Designing a nanobody against Cullin-5

The surface this nanobody covers is a largely helical face of Cullin-5 from Poales, where hydrophobic side chains lie among polar and charged ones. Every structure and binding outcome here comes from computation, and none has been measured.

The target sequence, possibly one domain of the protein, is: MECYENDFEDFLLKNTADYYSIKAQTWILEDSCPDYLLKAEECLKREKDRVAHYLHSSSEPKLSEKVQHELLTQYASQLLEKEHSGCHALLRDDKVEDLSRMYRIFSRITRGLEPVSQIFKQHVTNEGTALVKQAEDAASNKKP

The starting nanobody, 112 residues long, is: EVQLVESGGGLVQAGGSLRLSCVASGITSSLNQMAWYRQPPGNERDWVATIVGRLRLYADSVKGRFTVSRDNAKNTLYLQMNSLEPEDTATYYCWDLTRQIWGQGTLVTVSS

Predicted complex (target, then binder):
């Protein structure tokens, strides 16, 4: 019985990926970005617990990567760009807890922070532009 | 040509405090988007804190104990680390998200 890795682990990884692929298709349509990320984080924690209790520890990184891929990597731009709950909305509304969770989750994904940092850069630029416009408007208001 | 240089690391007892500094040289504009990461011995680099404008974001493991701040007049990013634990032992790096550059790192060792 050589192979936990070749036979059982491959089956486990495929079934887990298929399961979360279906869940993600539903959740991406129904949930806000913060609610989706809460669910995704809970799923990752639950899968780590399953490995700790029932599986070889060597499976944990592989399983985590599959779950991250199906829930997060494939939907990153959709999540970040959700009109009412995406990264722009969270920045506008100063949603610190939700932004911290988003940053933490995407920081663990290969290149996951690249789209987040672009949105942050736009936000900082927009704030700077707004401050300059306010100063220009104040100067204009003082002109007779 | 921007360079980031961290300082303030060292050996400290558990429960102690340290303040890390990251000085930017060659900057022609303010530090807009900065982060702290840490790399524990034998492990990958982990996110610690990010500052964007007035927004400050923290990893759960450091929330309430660490504070990120910025002094744009000095082109310096700070990390105040309180209630240090042995698990905080790592090399700490600053990261400029806008310019995509890392500092050299400063070692923090927390003894029990």
């Amino acid at each position: 019985m050589e192979c936990y890795e070749n036979d059982f682990e491959d089956f486990l990884l495929k079934n887990t990926a298929d399961y979360y692929s279906i869940k993600a298709q539903t959740w991406i349509l129904e949930d806000s970005c913060p609610d989706y990320l809460l669910k995704a984080e809970e799923c990752l924690k639950r899968e780590k617990d399953r490995v700790a209790h029932y599986l070889h520890s060597s499976s944990e990184p592989k399983l985590s990567e599959k779950v991250q891929h199906e829930l997060l990597t494939q939907y990153a731009s959709q999540l970040l760009e959700k009109e009412h709950s995406g990264c722009h909305a969270l920045l506008r509304d100063d949603k610190v807890e939700d932004l911290s969770r988003m940053y933490r989750i995407f920081s663990r994904i290969t290149r996951g922070l690249e789209p987040v940092s672009q949105i942050f850069k736009q936000h900082v630029t927009n704030e700077g532009t707004a401050l300059v416009k306010q100063a220009e408007d104040a100067a204009s208001n003082k002109k007779p | 040509e921007v360079q980031l240089v961290e300082s303030g690391g060292g050996l400290v007892q558990a429960g102690g405090s340290l303040r890390l500094s990251c000085v930017a040289s060659g900057i022609t504009s303010s530090l807009n988007q900065m982060a702290w990461y840490r790399q524990p011995p034998g492990n990958e680099r982990d996110w610690v804190a990010t500052i964007v404008g007035r927004l400050r974001l923290y990893a759960d493991s450091v929330k309430g104990r660490f504070t990120v701040s910025r002094d744009n007049a000095k082109n310096t990013l700070y990390l105040q680390m309180n209630s240090l634990e042995p698990e905080d032992t790592a090399t700490y790096y600053c990261w400029d998200l806008t310019r995509q550059i890392w500092g050299q790192g400063t070692l923090v060792t927390v003894s029990s």

Numbering runs sequentially along each chain, not by an antibody scheme. At the start, the binder's CDR2 lies against target L99, S100, Y103 and F120. Q33 in CDR1 hydrogen bonds to the backbone of target S117, and L97 in CDR3 rests on Y103. In the framework, W47 lies against target Y103 and R104, while D60 and K63 form salt bridges with target R104 and E97, respectively. Each trial alters the running best and is compared with it.

1. What does V52L/L55E do in CDR2? Predicted affinity is much lower. Binder V52 rests on target F120 and L55 on target L99, but the variant has no reliable pose. Putting a charge against a leucine is plausibly costly, although the longer side chain at 52 may contribute. The starting design remains the running best.

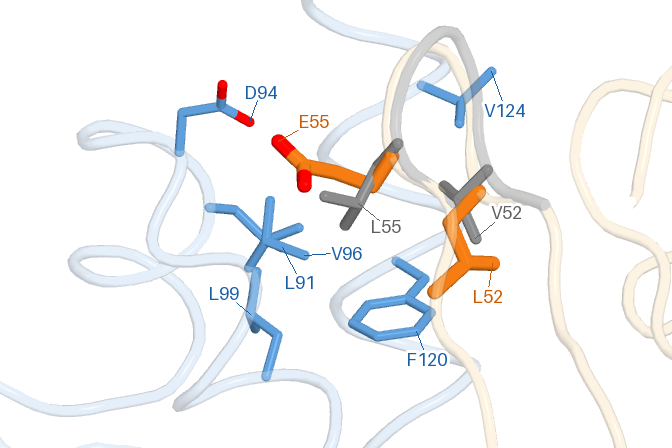
V52L/L55E laid onto the earlier pose, with old side chains gray, new ones orange and target residues, including L99 and F120, blue. Only one of the repeated predictions is pictured each time, with dashes for its possible hydrogen bonds; the text goes by what most predictions agree on, which may be fewer bonds.

2. How does A35M/T98Q, spanning CDR1 and CDR3, fare? It is predicted to bind far more weakly and is dropped. Binder A35 only grazes target Y103, and T98 only grazes target K121. Both replacements are longer and may not fit, but without a dependable pose the cause stays open.

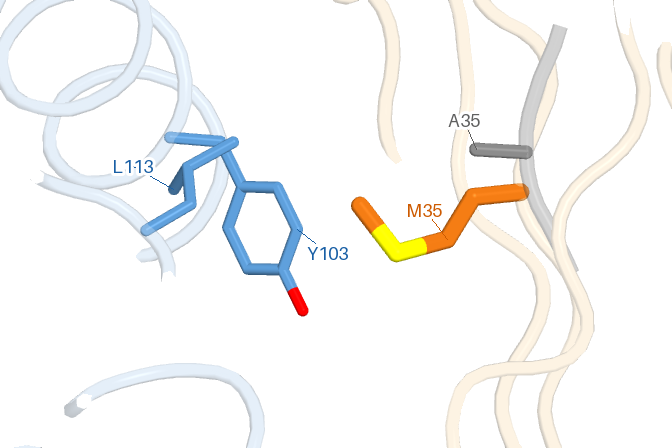
A35M with target Y103 and L113.

3. What follows from V52I/L97F, in CDR2 and CDR3? The variant comes out far behind in the prediction. Both substitutions enlarge hydrophobic side chains that already touch aromatic rings, target F120 for V52 and Y103 for L97. The chemistry looks compatible, yet no convincing pose emerges, and neither substitution can be singled out.

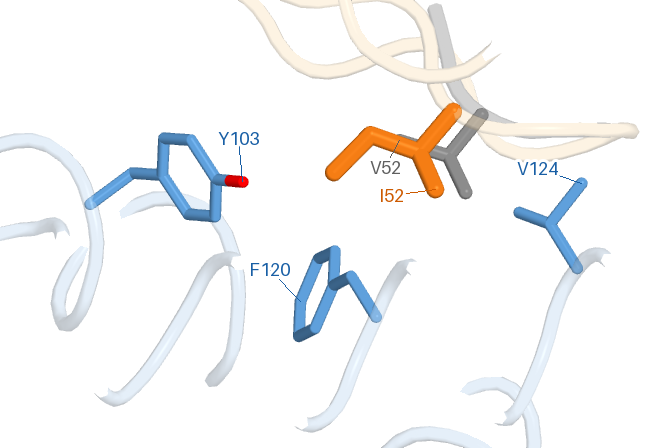
V52I with target Y103, F120 and V124.

4. And L55F/Y58W, both in CDR2? Predicted affinity is higher, and this becomes the running best. Where L55 lay on target L99, the broader F55 also reaches L91 and D94. Y58 only brushed target S100, whereas W58 hydrogen bonds to it through the binder's backbone. Binder R54 gains a salt bridge with D94, while Q33 leaves F120. Wider coverage and a better seated loop may both help, so the credit belongs to the pair.

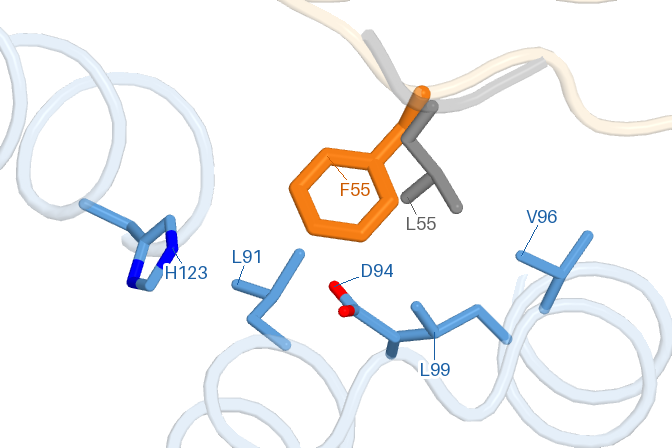
L55F with target L91, D94, V96 and L99.

5. Where does L57D/W95I, in CDR2 and CDR3, lead? It falls far behind in the prediction. Binder L57 nestles among target L99, S100, Y103 and F120, while W95 has no lasting target contact. The variant finds no reliable pose. Burying aspartate in such oily surroundings is a likely penalty, though losing W95 could also disturb the binder itself.

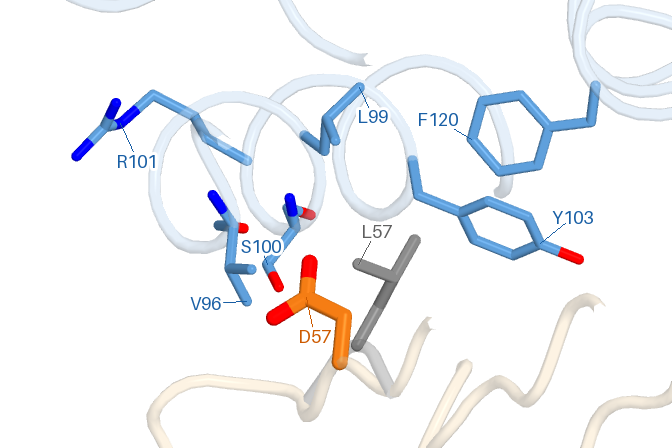
L57D laid onto the earlier pose, with target L99, S100, Y103 and F120.

6. How does the binder respond to L57F/L97G? It is predicted to bind more weakly, and the running best stands. The pose is different: F57 lies on target S117 and F120, giving up the leucine's contacts with L99, S100 and Y103. G97, with no side chain, loses Y103 too. The ring may be too bulky for the leucine's place, or the glycine may remove needed support.

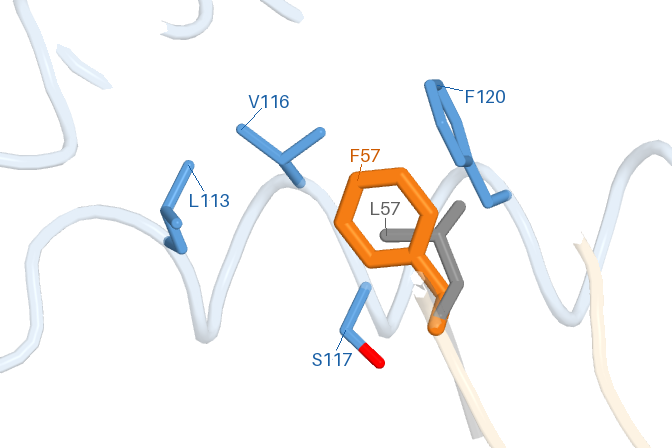
L57F with target S117 and F120, the old binder laid onto the new pose.

7. What does F55E do alone? Predicted affinity drops sharply. The ring that covered target L91, D94 and L99 becomes a carboxylate, and no trustworthy pose remains. Here the substitution is isolated, and the likely reason is that glutamate suits neither the leucines nor the negative charge of D94.

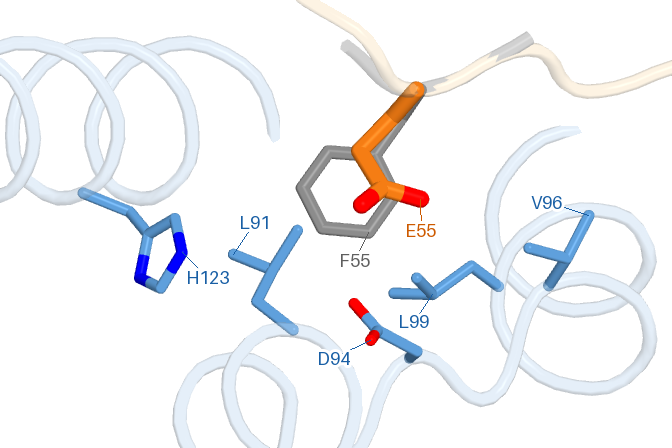
F55E laid onto the earlier pose, with target L91, D94 and L99.

8. What about L97F by itself? This variant is predicted to bind more tightly and is carried forward. F97 keeps the leucine's contact with target Y103 and extends to L113 and S117, which probably explains the gain. Binder Q33 moves its hydrogen bond from S117 to Y103, and T50 loses its bond to Y103. W47 gains target S107, while F55 slips off D94. The same substitution appeared in trial 3, so that result may reflect V52I or the different CDR2 around it.

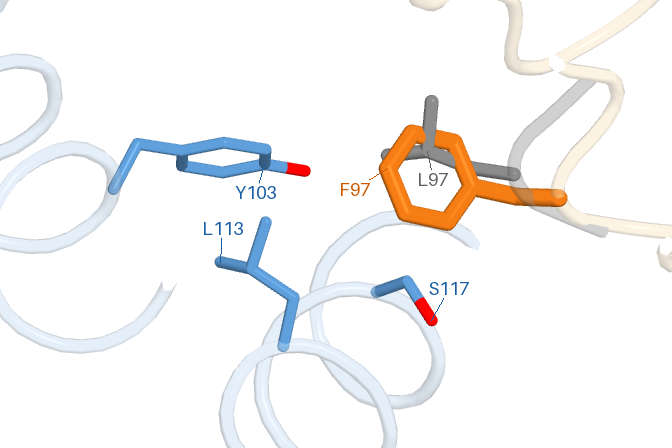
L97F with target Y103, L113 and S117.

9. What happens with F55L/W58Y, which restores the starting CDR2? Predicted affinity is much lower. F55 sat against target L91 and L99, but L55 only skims them. W58 lay on target V96 and made the backbone hydrogen bond to S100, and Y58 keeps just a faint touch on S100. The loop seems to loosen at both positions, so F55 and W58 stay.

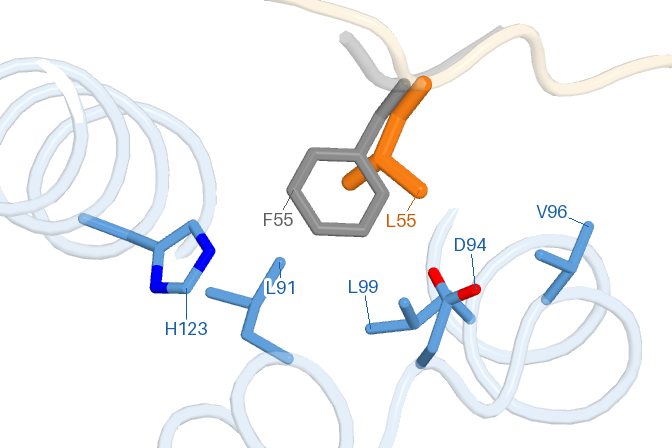
F55L with target L91, D94, V96 and L99.

10. How does L57I/W58Y compare? The prediction puts it far behind, with no dependable pose. Isoleucine branches closer to the backbone than leucine and may fit differently among target L99, Y103 and F120. The tryptophan that lay on target V96 is also gone. W58Y is common to this setback and the previous one, which suggests that W58 matters without proving it.

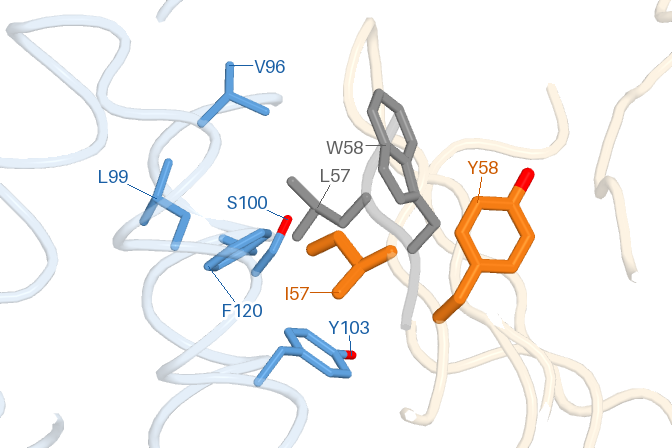
L57I/W58Y with target V96, L99, S100, Y103 and F120.

11. What comes of F55L/F97E? It comes out ahead in the prediction and becomes the running best. L55 keeps target L99 and trades L91 for F120, while binder E97 keeps only S117 of the phenylalanine's partners. Binder Q33 and T50 regain their hydrogen bonds to S117 and Y103, and framework D46 forms a salt bridge with target R108. Lost are the Q33 bond to Y103, the W47 contact with S107 and the R54 bridge to D94. The rearranged polar contacts may outweigh the lost ring contacts, though neither substitution is isolated. Evidently L55 can serve in this setting, with W58 present.

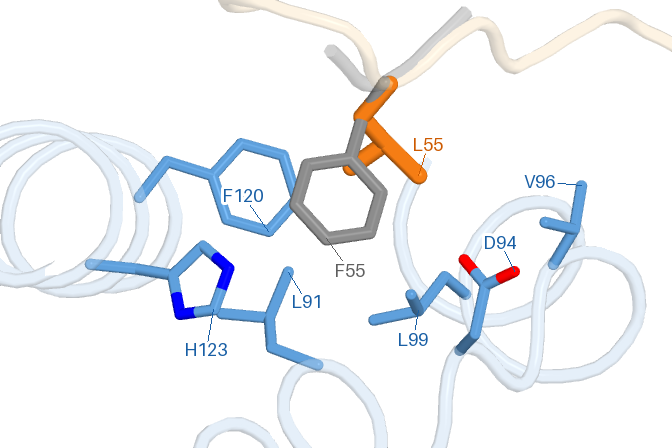
F55L with target L91, L99 and F120.

12. What is the effect of R54Y in CDR2? Binding is predicted to be much weaker. Binder R54 only just reaches target E127, and Y54 instead brushes S100 in a shifted pose, with L55 pulled off target L99. The arginine may help orient the loop near the acidic E127 and D94, something its faint direct contact would not reveal.

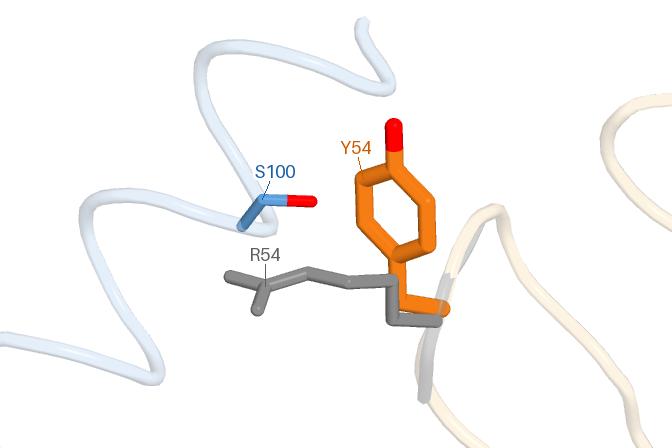
R54Y with target S100, the old binder laid onto the new pose.

13. And G53D, next door? Predicted affinity is essentially unchanged, so the running best is kept. Glycine hardly touches target V124, whereas aspartate rests against it but also brings a negative charge close to target E127. The added contact and the repulsion may cancel.

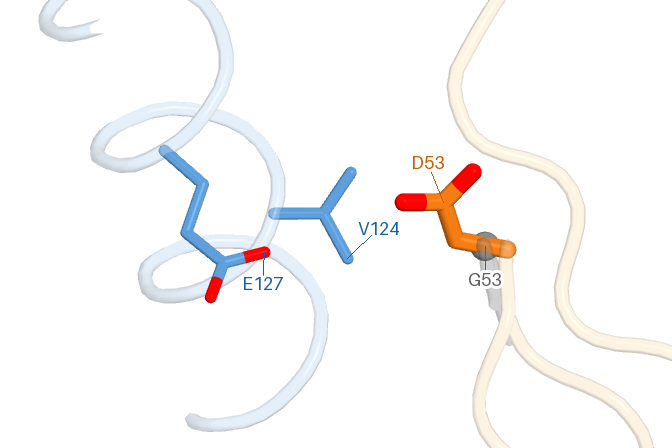
G53D with target V124 and E127.

14. What does T50V/R56W bring to CDR2? Predicted affinity falls steeply. Valine resembles threonine in shape and still lies on target Y103, but it has no hydroxyl for the hydrogen bond. W56, like R56, only grazes target V96. Binder N32 gains target V124, while Q33 loses its hold on S117 and W47 leaves S100. The missing hydrogen bonds are a reasonable explanation, although R56W may share the blame.

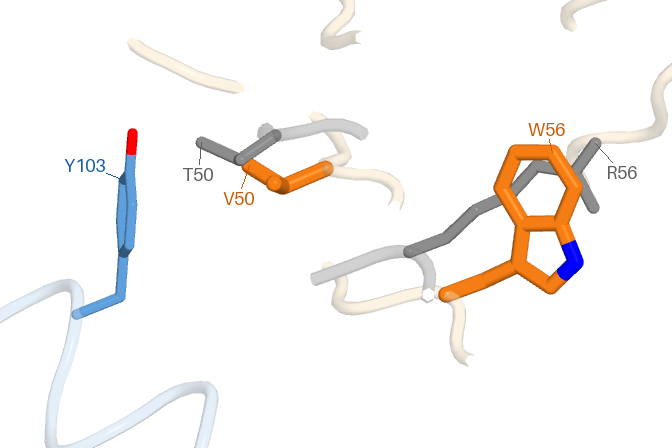
T50V/R56W with target Y103.

15. How does L55I/R56L turn out? It comes out behind in the prediction. L55 fits against target L99 and F120, whereas I55 merely skims L91, D94 and H123. L56 remains marginal at target V96. Binder N32 picks up V124 and binder E97 hydrogen bonds to S117, but Q33 stops resting on S117 and the D46 bridge to R108 disappears. Side-chain shape at 55 seems to matter, though R56L clouds the comparison.

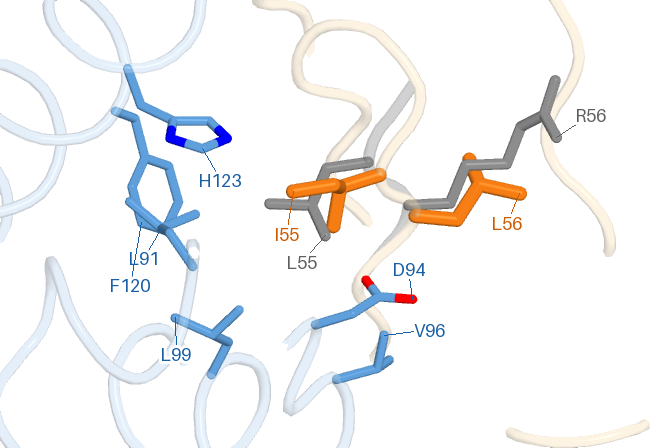
L55I/R56L with target L91, L99, F120 and H123.

16. What happens under L57K/E97L? The variant is predicted to bind far more weakly and has no reliable pose. The binder's L57 among target L99, Y103 and F120 gives way to a positive charge, and its E97 beside S117 reverts to leucine. Earlier designs hold a pose with L97, so the lysine is the stronger suspect.

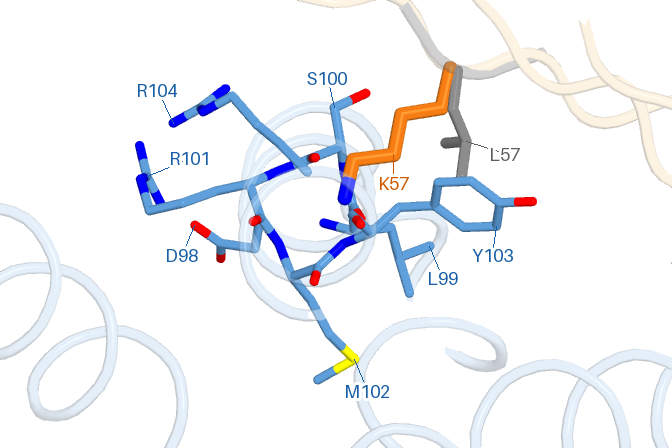
L57K laid onto the earlier pose, with target L99, S100, Y103 and R104.

17. Where does A35V/R54K land? Predicted affinity is lower. V35 touches target Y103 as lightly as alanine does, and K54 lacks even the arginine's faint contact with target E127. Binder E97 gains a hydrogen bond to S117. These small differences do not explain the decline well. Positive charge at 54 may not be enough, or valine may crowd position 35.

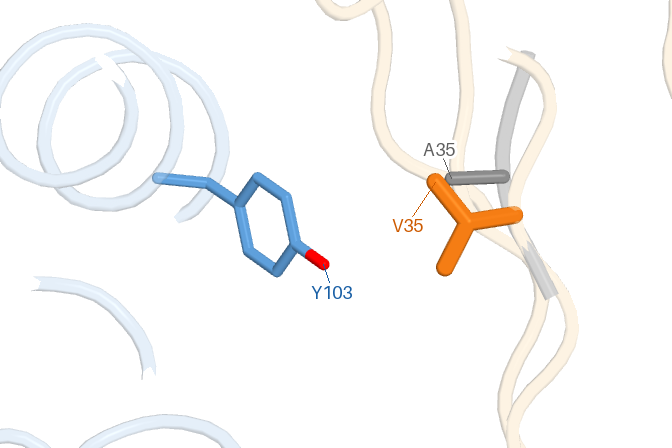
A35V with target Y103.

18. What does R56T/L57I do? It is predicted to bind more weakly. T56 still only brushes target V96, while I57 keeps all the leucine's partners and adds V96, and binder L55 gains D94. Across the interface, however, Q33 loses its hold on S117 and D46 its bridge to R108. Extra local contact seems not to repay those polar losses, whichever substitution causes them.

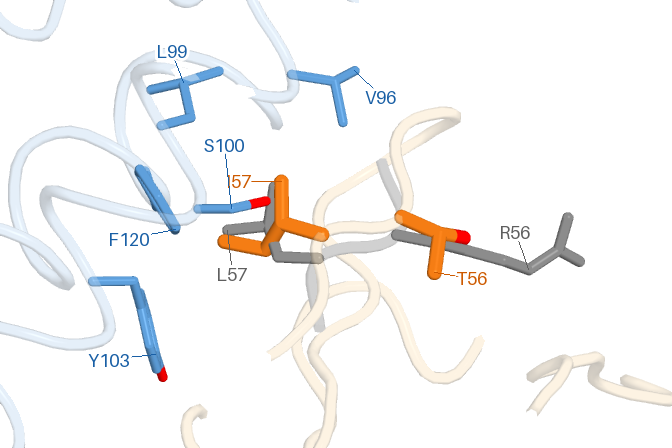
R56T/L57I with target V96, L99, S100, Y103 and F120.

The best design overall is the one from trial 11. It differs from the start by Y58W/L97E, has a confidently modelled interface and is predicted to bind much more tightly.

Its sequence is: EVQLVESGGGLVQAGGSLRLSCVASGITSSLNQMAWYRQPPGNERDWVATIVGRLRLWADSVKGRFTVSRDNAKNTLYLQMNSLEPEDTATYYCWDETRQIWGQGTLVTVSS

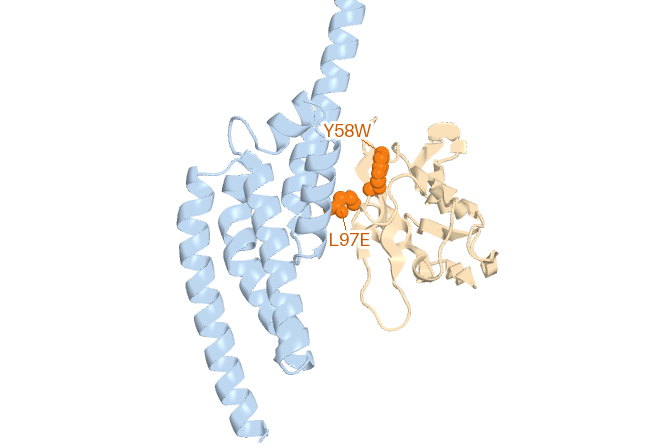
The whole final complex, with the target pale blue, the binder pale orange and the side chains that differ from the start as orange spheres.

The predictions favor a binder that covers target L99, Y103 and F120 with well-fitted hydrophobic side chains: valine at 52, leucine at 57, and leucine or phenylalanine at 55, depending on the other positions. They favor tryptophan at 58, whose backbone bonds to target S100, with framework W47 lying across S100, Y103 and R104. Around this core they favor polar partners: Q33 for target S117, the T50 hydroxyl for Y103, and D46 and D60 for R108 and R104. Position 97 is more adaptable, with phenylalanine helping alone and glutamate doing well alongside L55.

The predictions argue against glutamate at 55 and tyrosine at 54, where arginine is preferred. Charge at 57 also looks unfavorable, and every variant that replaces L57, V52, A35 or R56 falls behind, though always with a second substitution present. Added contact is not enough in these models, which tend to favor a snug hydrophobic center with its surrounding hydrogen bonds and salt bridges intact.